Substitutions in an antibody Fv against the FKBP-type domain of trigger factor

The surface this antibody covers is a set of strands edged by loops, where hydrophobic side chains lie among aspartates, an arginine and exposed backbone. It belongs to the FKBP-type PPIase domain of trigger factor from Beutenbergia cavernae. All structures and binding effects described here are computed predictions, not experimental findings.

Target sequence: GDYVVIDMTATIDGEEVDTVSGVSYEIGSGNMLDGLDEALVGLAADETATFSAPLAGGDRAGEAADVSVTVTAVKVQELP

Starting Fv: VH: EVQLVESGGGLVQPGRSLRLSCTASGFTFSDYWMDWVRQAPGKGLEWVAEIKSEASGYHTEYAESVKGRFTISRDDSKSIVYLQMNSLRTEDTALYYCTRAQSSKEDGFLGSRMDVWGKGTTVTVSS VL: DIQMTQSPSSVSASVGDRVTITCRASQSIVNALNWYQQKPGKAPKLLIYKADELESGVPSRFSGSGSGTDFTLTISSLQPEDFASYFCQQGLMGPYTFGGGTKVEME

Backbone model:
């Protein structure tokens, strides 16, 4: 699959709880949050999607975060 | 008391199969992601597989070295996670740990960590 | 896969020494870096998560730092029970790869 560079911000009840930037991610890998791969379908550079992601474990199981994901770059994997 | 107890290890010939089990107690098993991590004799830790909770669709993920040969599954009613290991190779010889993984919104949900480990069960693949 | 390069592979130290172990990720993992301690014959134990958060019950002589690709575990004053192997692990995305480990041995 193709790689993208993404920024993500997670919000719960209007309050930012996590943010990441500059993450290289293989579309379709399933390696991160539920819903991320679906949210990335069709996104071009500088486009943003939102989705809801359930959390795992702990005393807040069953709660979901609102995640905003922005594609900052689109890369096609190339052989060295 | 939070506990993970692995079983099902043993000595097998290459090409054969084993199924490992891990029985969990002391926590709400269905809320957690569960992983297998292995350690070859005298070597470091190698992540093997993960199965997510029902809330996360029971998604599974595998290390490239085991993909297509190993299958992780869980039975939430019995609080057991399984690792079905097919087409075993000598390189699969290791102590296999069952682990509880956590990723909550209070702990930076975009990251995962293994906060509970079992004692492991030994798999030896030898001709 | 995100590769984790850990150094040194071993260190000889005495009780009371300051020990520093480093871990480098092949791409940014932001702060999703975990540290584990493994004593001989025992299962690993989580020490630090999110690069610098101590797990409950871990002594304050352990600390973590770093973000992005470069991370450090520090033991400020080594105690007899700290002779063990230490492993870093990135927790950002699967596969959740470990560093090669650092064995801290009595000099």
């Amino acid at each position: 699959g193709d790689y993208v560079v993404i920024d993500m911000t997670a919000t719960i009840d209007g309050e930012e709880v996590d943010t990441v930037s500059g993450v290289s991610y293989e579309i379709g890998s399933g390696n991160m949050l539920d819903g991320l791969d679906e949210a990335l379908v069709g996104l071009a550079a500088d486009e943003t999607a939102t989705f809801s992601a359930p959390l795992a474990g702990g005393d807040r199981a069953g709660e979901a975060a609102d995640v905003s994901v922005t594609v900052t770059a689109v890369k096609v994997q190339e052989l060295p | 008391e939070v506990q993970l107890v692995e079983s099902g290890g043993g000595l097998v010939q290459p090409g054969r199969s084993l199924r490992l089990s891990c029985t969990a107690s002391g926590f709400t098993f269905s809320d957690y992601w569960m992983d297998w991590v292995r350690q070859a004799p005298g070597k470091g830790l190698e992540w093997v597989a993960e199965i997510k909770s029902e809330a996360s669709g029971y998604h599974t993920e595998y290390a490239e070295s085991v993909k297509g040969r190993f299958t992780i599954s869980r039975d939430d009613s019995k609080s057991i996670v399984y690792l079905q290991m097919n087409s075993l190779r000598t390189e699969d010889t290791a102590l296999y740990y069952c682990t509880r993984a956590q990723s909550s919104k209070e702990d930076g949900f975009l990251g995962s960590r293994m906060d509970v480990w079992g004692k492991g069960t030994t798999v030896t693949v030898s001709s | 896969d995100i590769q984790m390069t850990q150094s040194p592979s071993s260190v000889s130290a005495s009780v009371g020494d300051r020990v520093t172990i480093t871990c480098r990720a092949s791409q940014s993992i932001v702060n999703a870096l975990n540290w584990y301690q493994q004593k001989p014959g025992k299962a690993p134990k989580l020490l630090i998560y999110k690069a610098d958060e101590l797990e409950s019950g871990v002594p304050s002589r352990f600390s973590g730092s770093g973000s992005g690709t470069d991370f450090t575990l520090t033991i400020s004053s080594l105690q007899p029970e700290d002779f063990a192997s230490y492993f870093c692990q990135q927790g950002l995305m699967g596969p959740y790869t470990f560093g090669g480990g650092t064995k801290v041995e009595m000099e």

Numbering runs sequentially along each chain and follows no antibody scheme. Binder residues carry the label VH or VL, and residues without one belong to the target. Each mutant is made from, and compared with, the baseline, meaning the best design so far.

The first mutant, VH K105N in CDR-H3 with VL M93Y in CDR-L3, shows reduced predicted binding. In the baseline, VH K105 lies against target R60, an awkward pairing of positive charges, while VL M93 rests on target Y25, N31 and M32. Asparagine should relieve the repulsion, but a rigid tyrosine may not fit where flexible methionine does. The mutant has no reliable modelled pose, so this remains a guess. Neither substitution is kept.

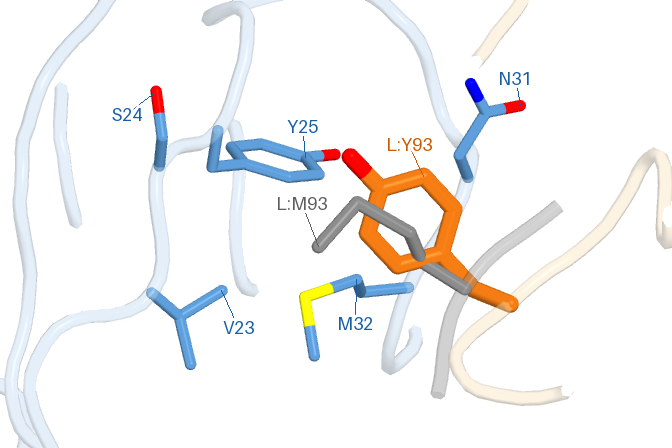
VL M93Y near target Y25, N31 and M32, with the old side chain in gray, the new one in orange and target residues in blue. Throughout, dashed lines are the polar contacts of just the one model drawn; a bond that most other predictions lack is treated as absent in the text.

As a result of VH S104V and VH L110V, both in CDR-H3, predicted affinity falls. VH S104 only grazes target A56 and G57, whereas VH L110 lies against D18, V20 and L33 and hydrogen-bonds to D18 through its backbone. The shorter valine may not reach that patch, although the complex is too uncertain to show which substitution is responsible. The baseline stands.

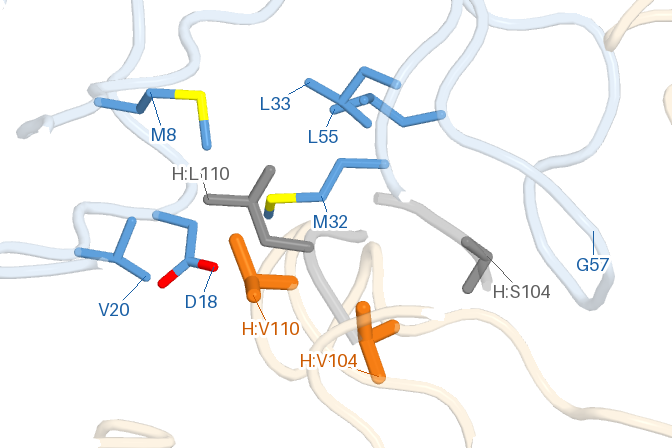
VH L110V and VH S104V, with target D18, V20, L33 and G57.

With VH A55W in CDR-H2 and VL P95H in CDR-L3, the Fv is predicted to bind far less tightly. The original residues sit at the margins, VH A55 just reaching target P54 and VL P95 just reaching N31. Such light contacts do not explain the loss, and the mutant cannot be placed with confidence. Tryptophan may be too bulky, or the proline may be needed to shape its loop. Both substitutions are dropped.

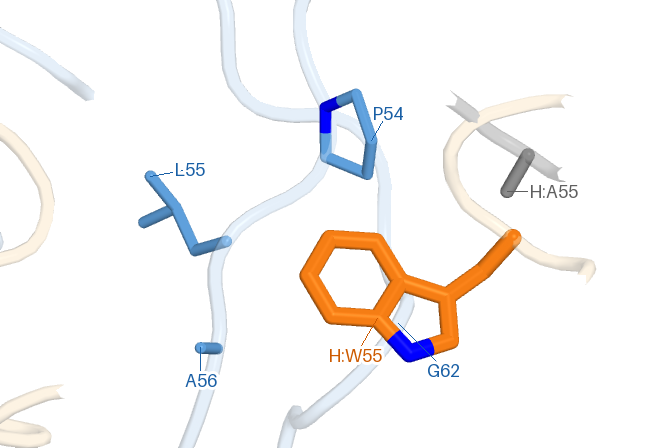
VH A55W beside target P54, L55 and A56.

The mutant carrying VH F109W and VL M93F shows greatly reduced predicted binding. From CDR-H3, VH F109 reaches into a hydrophobic site formed by target A10, L33, L55 and V67, with D18 alongside. Tryptophan could overfill it, and phenylalanine at VL 93 again puts a ring in place of methionine. No dependable structure separates these possibilities, and the baseline is unchanged.

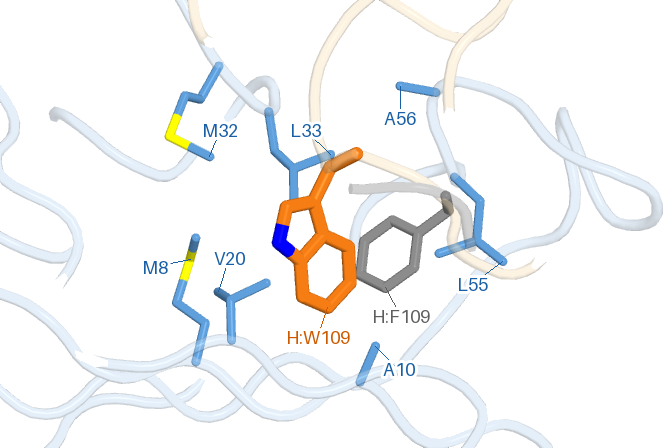
VH F109W among target A10, L33 and L55.

As a result of VH W33Y in CDR-H1 and VL G94Q in CDR-L3, predicted affinity is gained. The tyrosine rests on target A56 as the tryptophan did. The glutamine preserves the glycine's backbone hydrogen bonds to N31 and adds packing against that residue. Elsewhere, VH K52 gains a salt bridge to target D34, and VH L110 reaches M8. Fuller coverage of N31 plausibly helps, but neither substitution can be credited alone. Both enter the baseline.

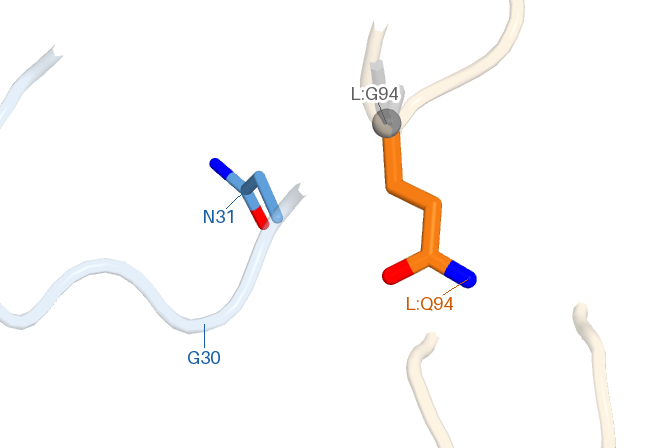
VL G94Q next to target G30 and N31.

With VH Y33F and VL L92F, the binder is expected to hold the target much less tightly. VH Y33, which lies on target A56, loses its hydroxyl, while VL L92 in CDR-L3, which lies on V23 and M32, becomes a wider ring. Either a missing polar group or a poorer fit could matter, but the modelled arrangement is too doubtful to say. Neither is carried forward.

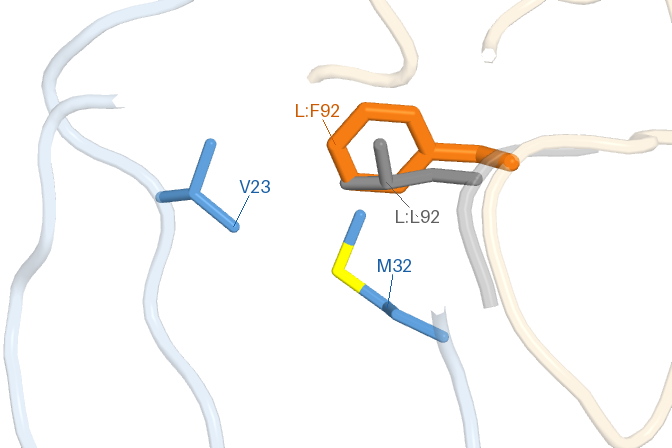
VL L92F with target V23 and M32.

The VL M93Y and VL Q94G mutant shows sharply reduced predicted binding. In the baseline, VL M93 touches target N31 and M32, and VL Q94 also leans on N31. Returning to glycine removes that side chain, and tyrosine may crowd the same target loop, though no trustworthy pose confirms this. Rings at VL 93 have accompanied repeated losses, always with a second substitution. The baseline is retained.

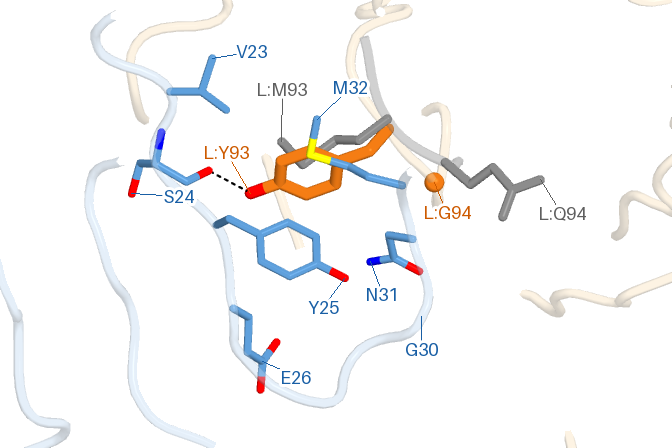
VL M93Y and VL Q94G near target Y25, N31 and M32.

As a result of VH D107I alone, in CDR-H3, predicted affinity rises. The aspartate only brushes target V17, and the isoleucine makes no persistent contact, so direct packing does not explain the gain. Removing a negative charge may help against an acidic target, or the loop may favor a different shape. The gain comes even though VH E106 now approaches the like-charged target D59. VH I107 joins the baseline.

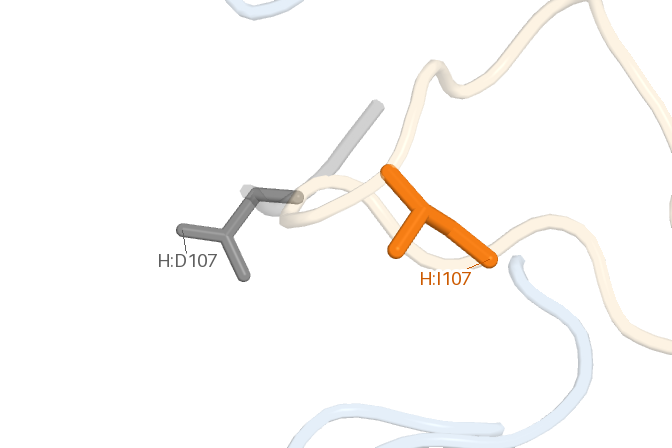
VH D107I, with the old binder laid onto the new pose and no target residue close enough to draw.

With VH K52E in CDR-H2 and VH F109M, the Fv is predicted to bind far less tightly. VH K52 forms a salt bridge with target D34 and a hydrogen bond to the backbone of M32; glutamate loses both and sets a negative charge beside D34. Methionine gives up the phenylalanine's hydrophobic seat and only skims D18, A56 and G57, and the binder shifts on the target. Either substitution could be costly, and both are discarded.

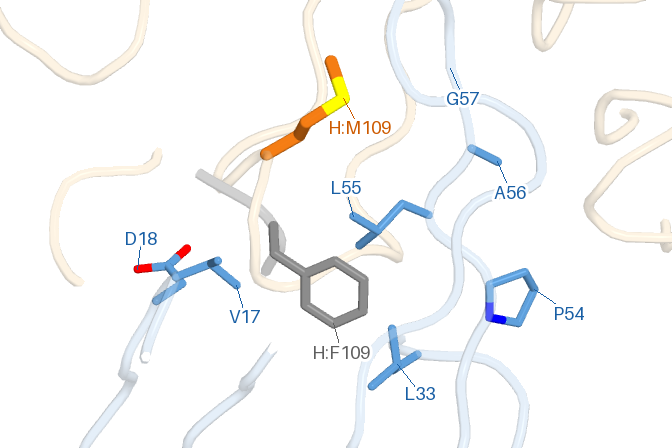
VH F109M with target D18, L33, L55, A56 and G57.

The mutant combining VH Y33R and VL L92R shows much weaker predicted binding. Both original residues cover nonpolar surface, at target A56 and at V23 and M32 respectively. Burying arginine without a countercharge is expensive because it must shed its water, which may account for the result, although no convincing complex emerges. The baseline stays.

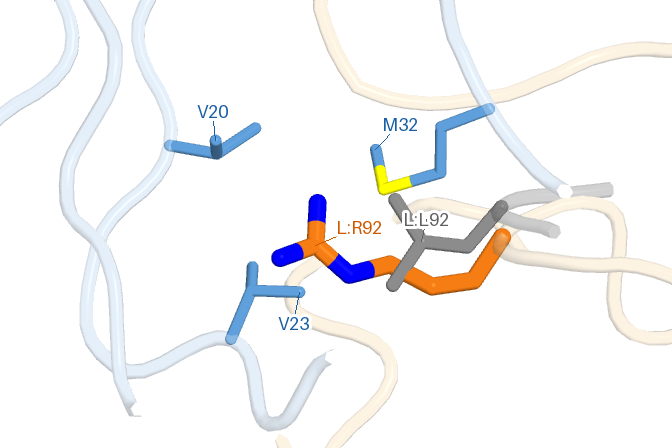
VL L92R near target V20, V23 and M32, with the mutant laid onto the earlier design's pose.

As a result of VH S103E in CDR-H3 and VL Q94T, much predicted affinity is lost. VH 103 keeps its backbone hydrogen bond to target A56. The threonine keeps the backbone bonds to N31 but trades glutamine's packing for a side-chain hydrogen bond, and VH L110 loses touch with T19. These modest changes hardly explain so large a drop; the added negative charge may contribute. Neither substitution is kept.

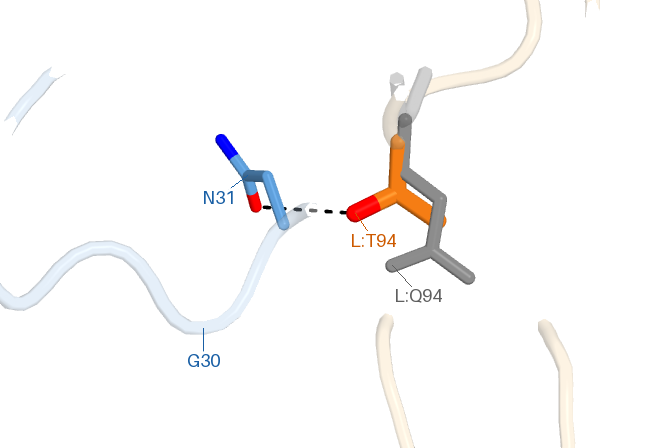
VL Q94T beside target G30 and N31.

With VH K105N and VH L110F, the binder is predicted to bind more tightly. The phenylalanine retains leucine's contacts with target M8, D18, T19, V20 and L33 and extends to T9, A10 and V67, suggesting that a flat ring covers these strands more completely. The asparagine gives up lysine's contacts with V17 and R60, ending the like-charge pairing, and lightly meets L55, A56 and G57. VH K105N also appeared in a losing mutant, but neither substitution is tested alone, so the gain belongs to the pair. Both pass into the baseline.

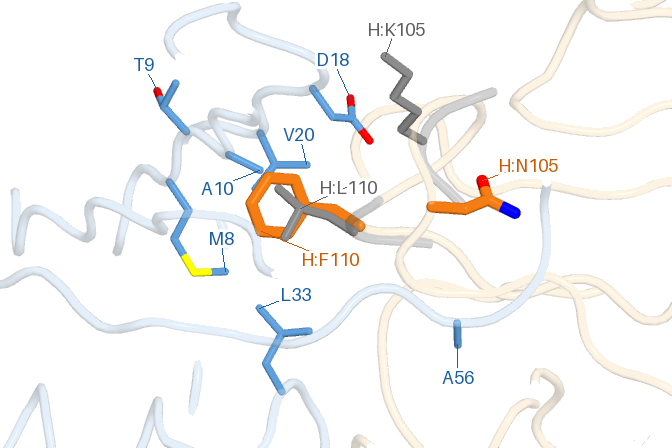
VH L110F and VH K105N, with target M8, T9, A10, V20, L33 and A56.

The VH S56N and VH F109D mutant shows strongly reduced predicted binding. In CDR-H2, VH 56 remains at the fringe near target D34 and P54. At VH 109, aspartate abandons A10, L33, L55, A65 and V67 and sits against the negatively charged D18. Lost hydrophobic packing combined with repulsion is the likelier cause, and new CDR-H3 contacts with A56 and G57 do not make up the difference. The baseline holds.

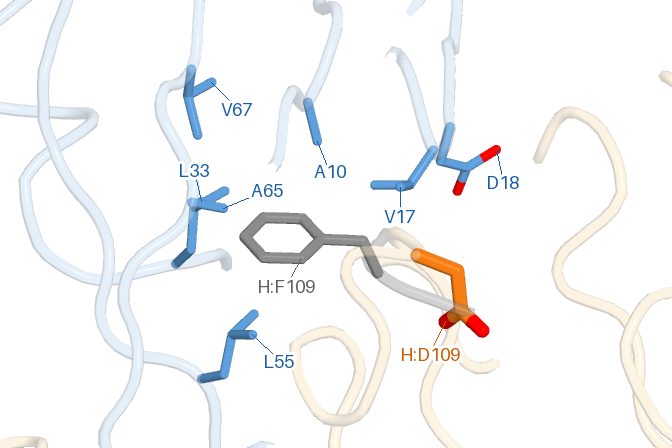
VH F109D with target A10, D18, L33, L55 and V67.

As a result of VH F109H and VL Q94L, predicted affinity drops steeply. The leucine reproduces glutamine's backbone bonds and packing at target N31. The histidine, however, leaves the hydrophobic site and keeps only a glancing contact with D18. This points toward VH 109, where a smaller, more polar ring seems a poor substitute for phenylalanine. Both substitutions are set aside.

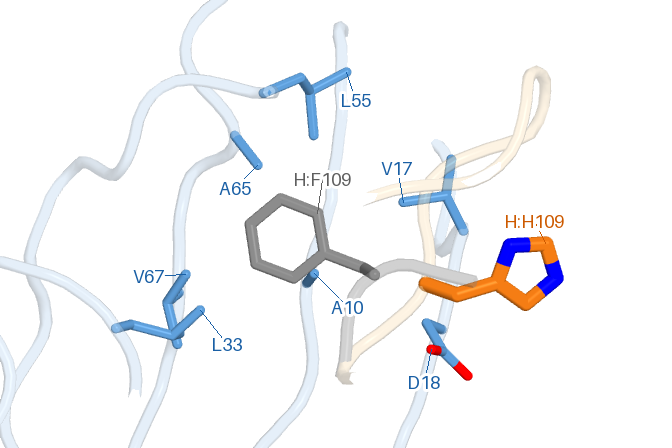
VH F109H with target D18, L33, L55, A65 and V67.

With VH F109G and VH F110L, the Fv is expected to bind much less tightly. Glycine has no side chain to fill the site and scarcely reaches target L33 and L55, while the leucine holds only V20 and L33. The binder moves, bringing VH E106 against the like-charged D18. Leucine at VH 110 made broader contacts in earlier baselines, which suggests that it relied on the neighboring ring to position the loop. The baseline keeps both phenylalanines.

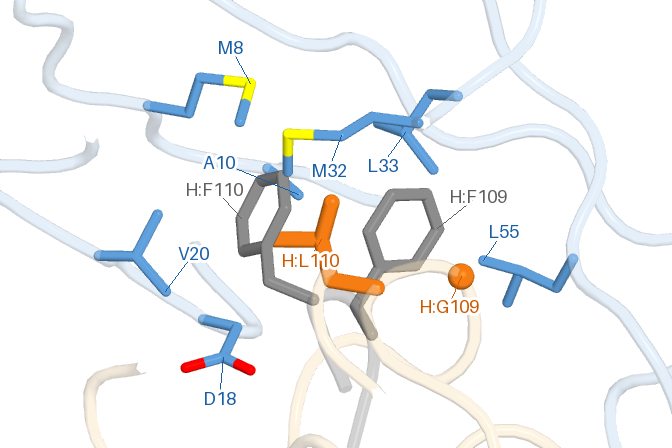
VH F110L and VH F109G among target M8, D18, V20, L33 and L55.

The single mutant VL L92F shows greatly reduced predicted binding. The ring touches target V23 and M32 just as leucine does, but VL Q27 in CDR-L1 loses its hydrogen bond to the backbone of S24. The extra bulk may nudge this edge of VL out of place. Here the substitution is isolated, so it could also account for the earlier loss when paired with VH Y33F. Leucine stays.

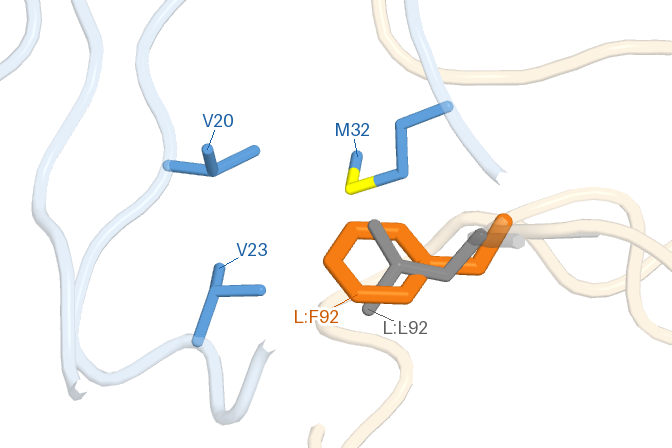
VL L92F beside target V20, V23 and M32.

As a result of VH Y33R and VH F110W, a large amount of predicted affinity is lost. The arginine still lies on target A56, but its neighbors VH D31 and VH Y32 lose their hold on G57. The tryptophan hydrogen-bonds to D18 through its side chain yet no longer reaches T9, A10 or V67, as though the larger ring cannot settle as deeply. Both sites may contribute, and neither substitution is adopted.

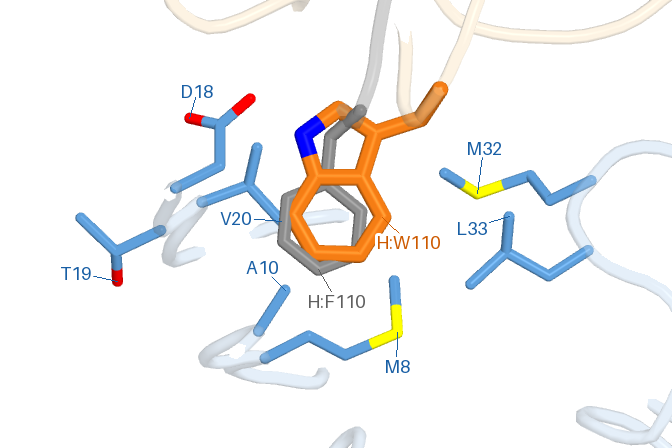
VH F110W with target M8, A10, D18, V20 and L33.

With VH F110H and VL Q27E, the binder is predicted to bind far less tightly. The histidine forms hydrogen bonds to target D18 and the backbone of T19, but its packing shrinks to V20, and VH F109 loses contact with L55. The glutamate loses VL Q27's bond to S24 and finds no lasting partner. New polar bonds apparently do not repay these losses, and the baseline is unchanged.

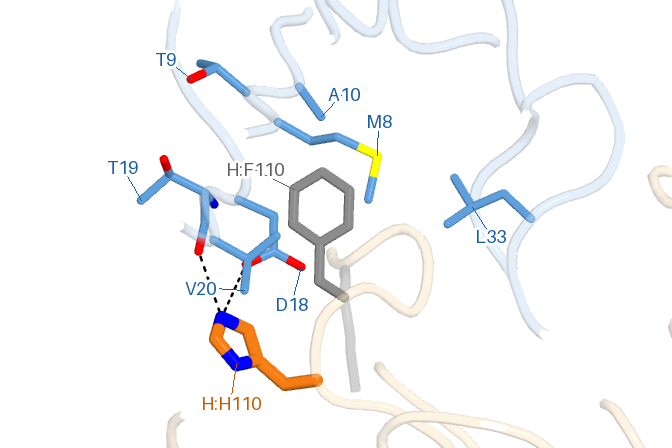
VH F110H with target D18, T19, V20 and L33.

The best design overall therefore carries VH W33Y, VH K105N, VH D107I, VH L110F and VL G94Q. Its predicted binding is far better than that of the start, and its interface is modelled with confidence.

Final Fv: VH: EVQLVESGGGLVQPGRSLRLSCTASGFTFSDYYMDWVRQAPGKGLEWVAEIKSEASGYHTEYAESVKGRFTISRDDSKSIVYLQMNSLRTEDTALYYCTRAQSSNEIGFFGSRMDVWGKGTTVTVSS VL: DIQMTQSPSSVSASVGDRVTITCRASQSIVNALNWYQQKPGKAPKLLIYKADELESGVPSRFSGSGSGTDFTLTISSLQPEDFASYFCQQGLMQPYTFGGGTKVEME

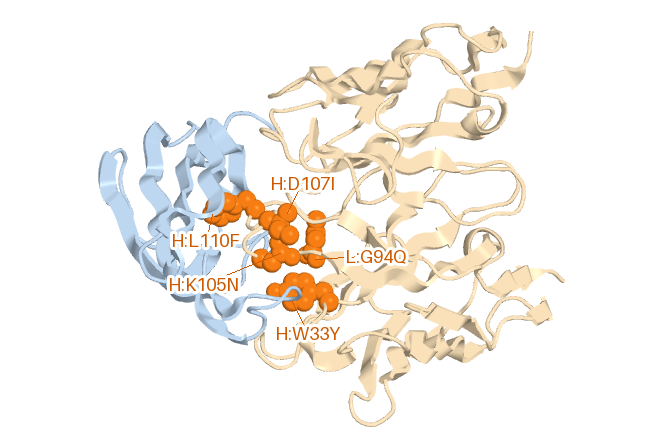
The whole final complex, with the target in pale blue, the binder in pale orange and side chains that differ from the start as orange spheres.

Against this target, the predictions favor adjacent phenylalanines in CDR-H3. VH F109 fills the site lined by target A10, L33, L55, A65 and V67, VH F110 spreads toward M8, T9, T19 and V20, and both hydrogen-bond to D18 through their backbones. Every mutant that replaces either phenylalanine fares much worse, whether the newcomer is larger, smaller or more polar, although each carries a second substitution.

Around that core, the predictions favor leucine at VL 92 and methionine at VL 93 over aromatic rings, with glutamine at VL 94 against target N31 and at VL 27 near the backbone of S24. Tyrosine at VH 33 suits target A56, and lysines at VH 52 and VL 50 pair with D34 and D18. Uncharged residues appear preferable at VH 105 and VH 107, with the clearer evidence for isoleucine at VH 107. The things to avoid are added negative charge near the target's aspartates, arginine over its nonpolar patches, and extra bulk where CDR-L3 meets V23 and M32.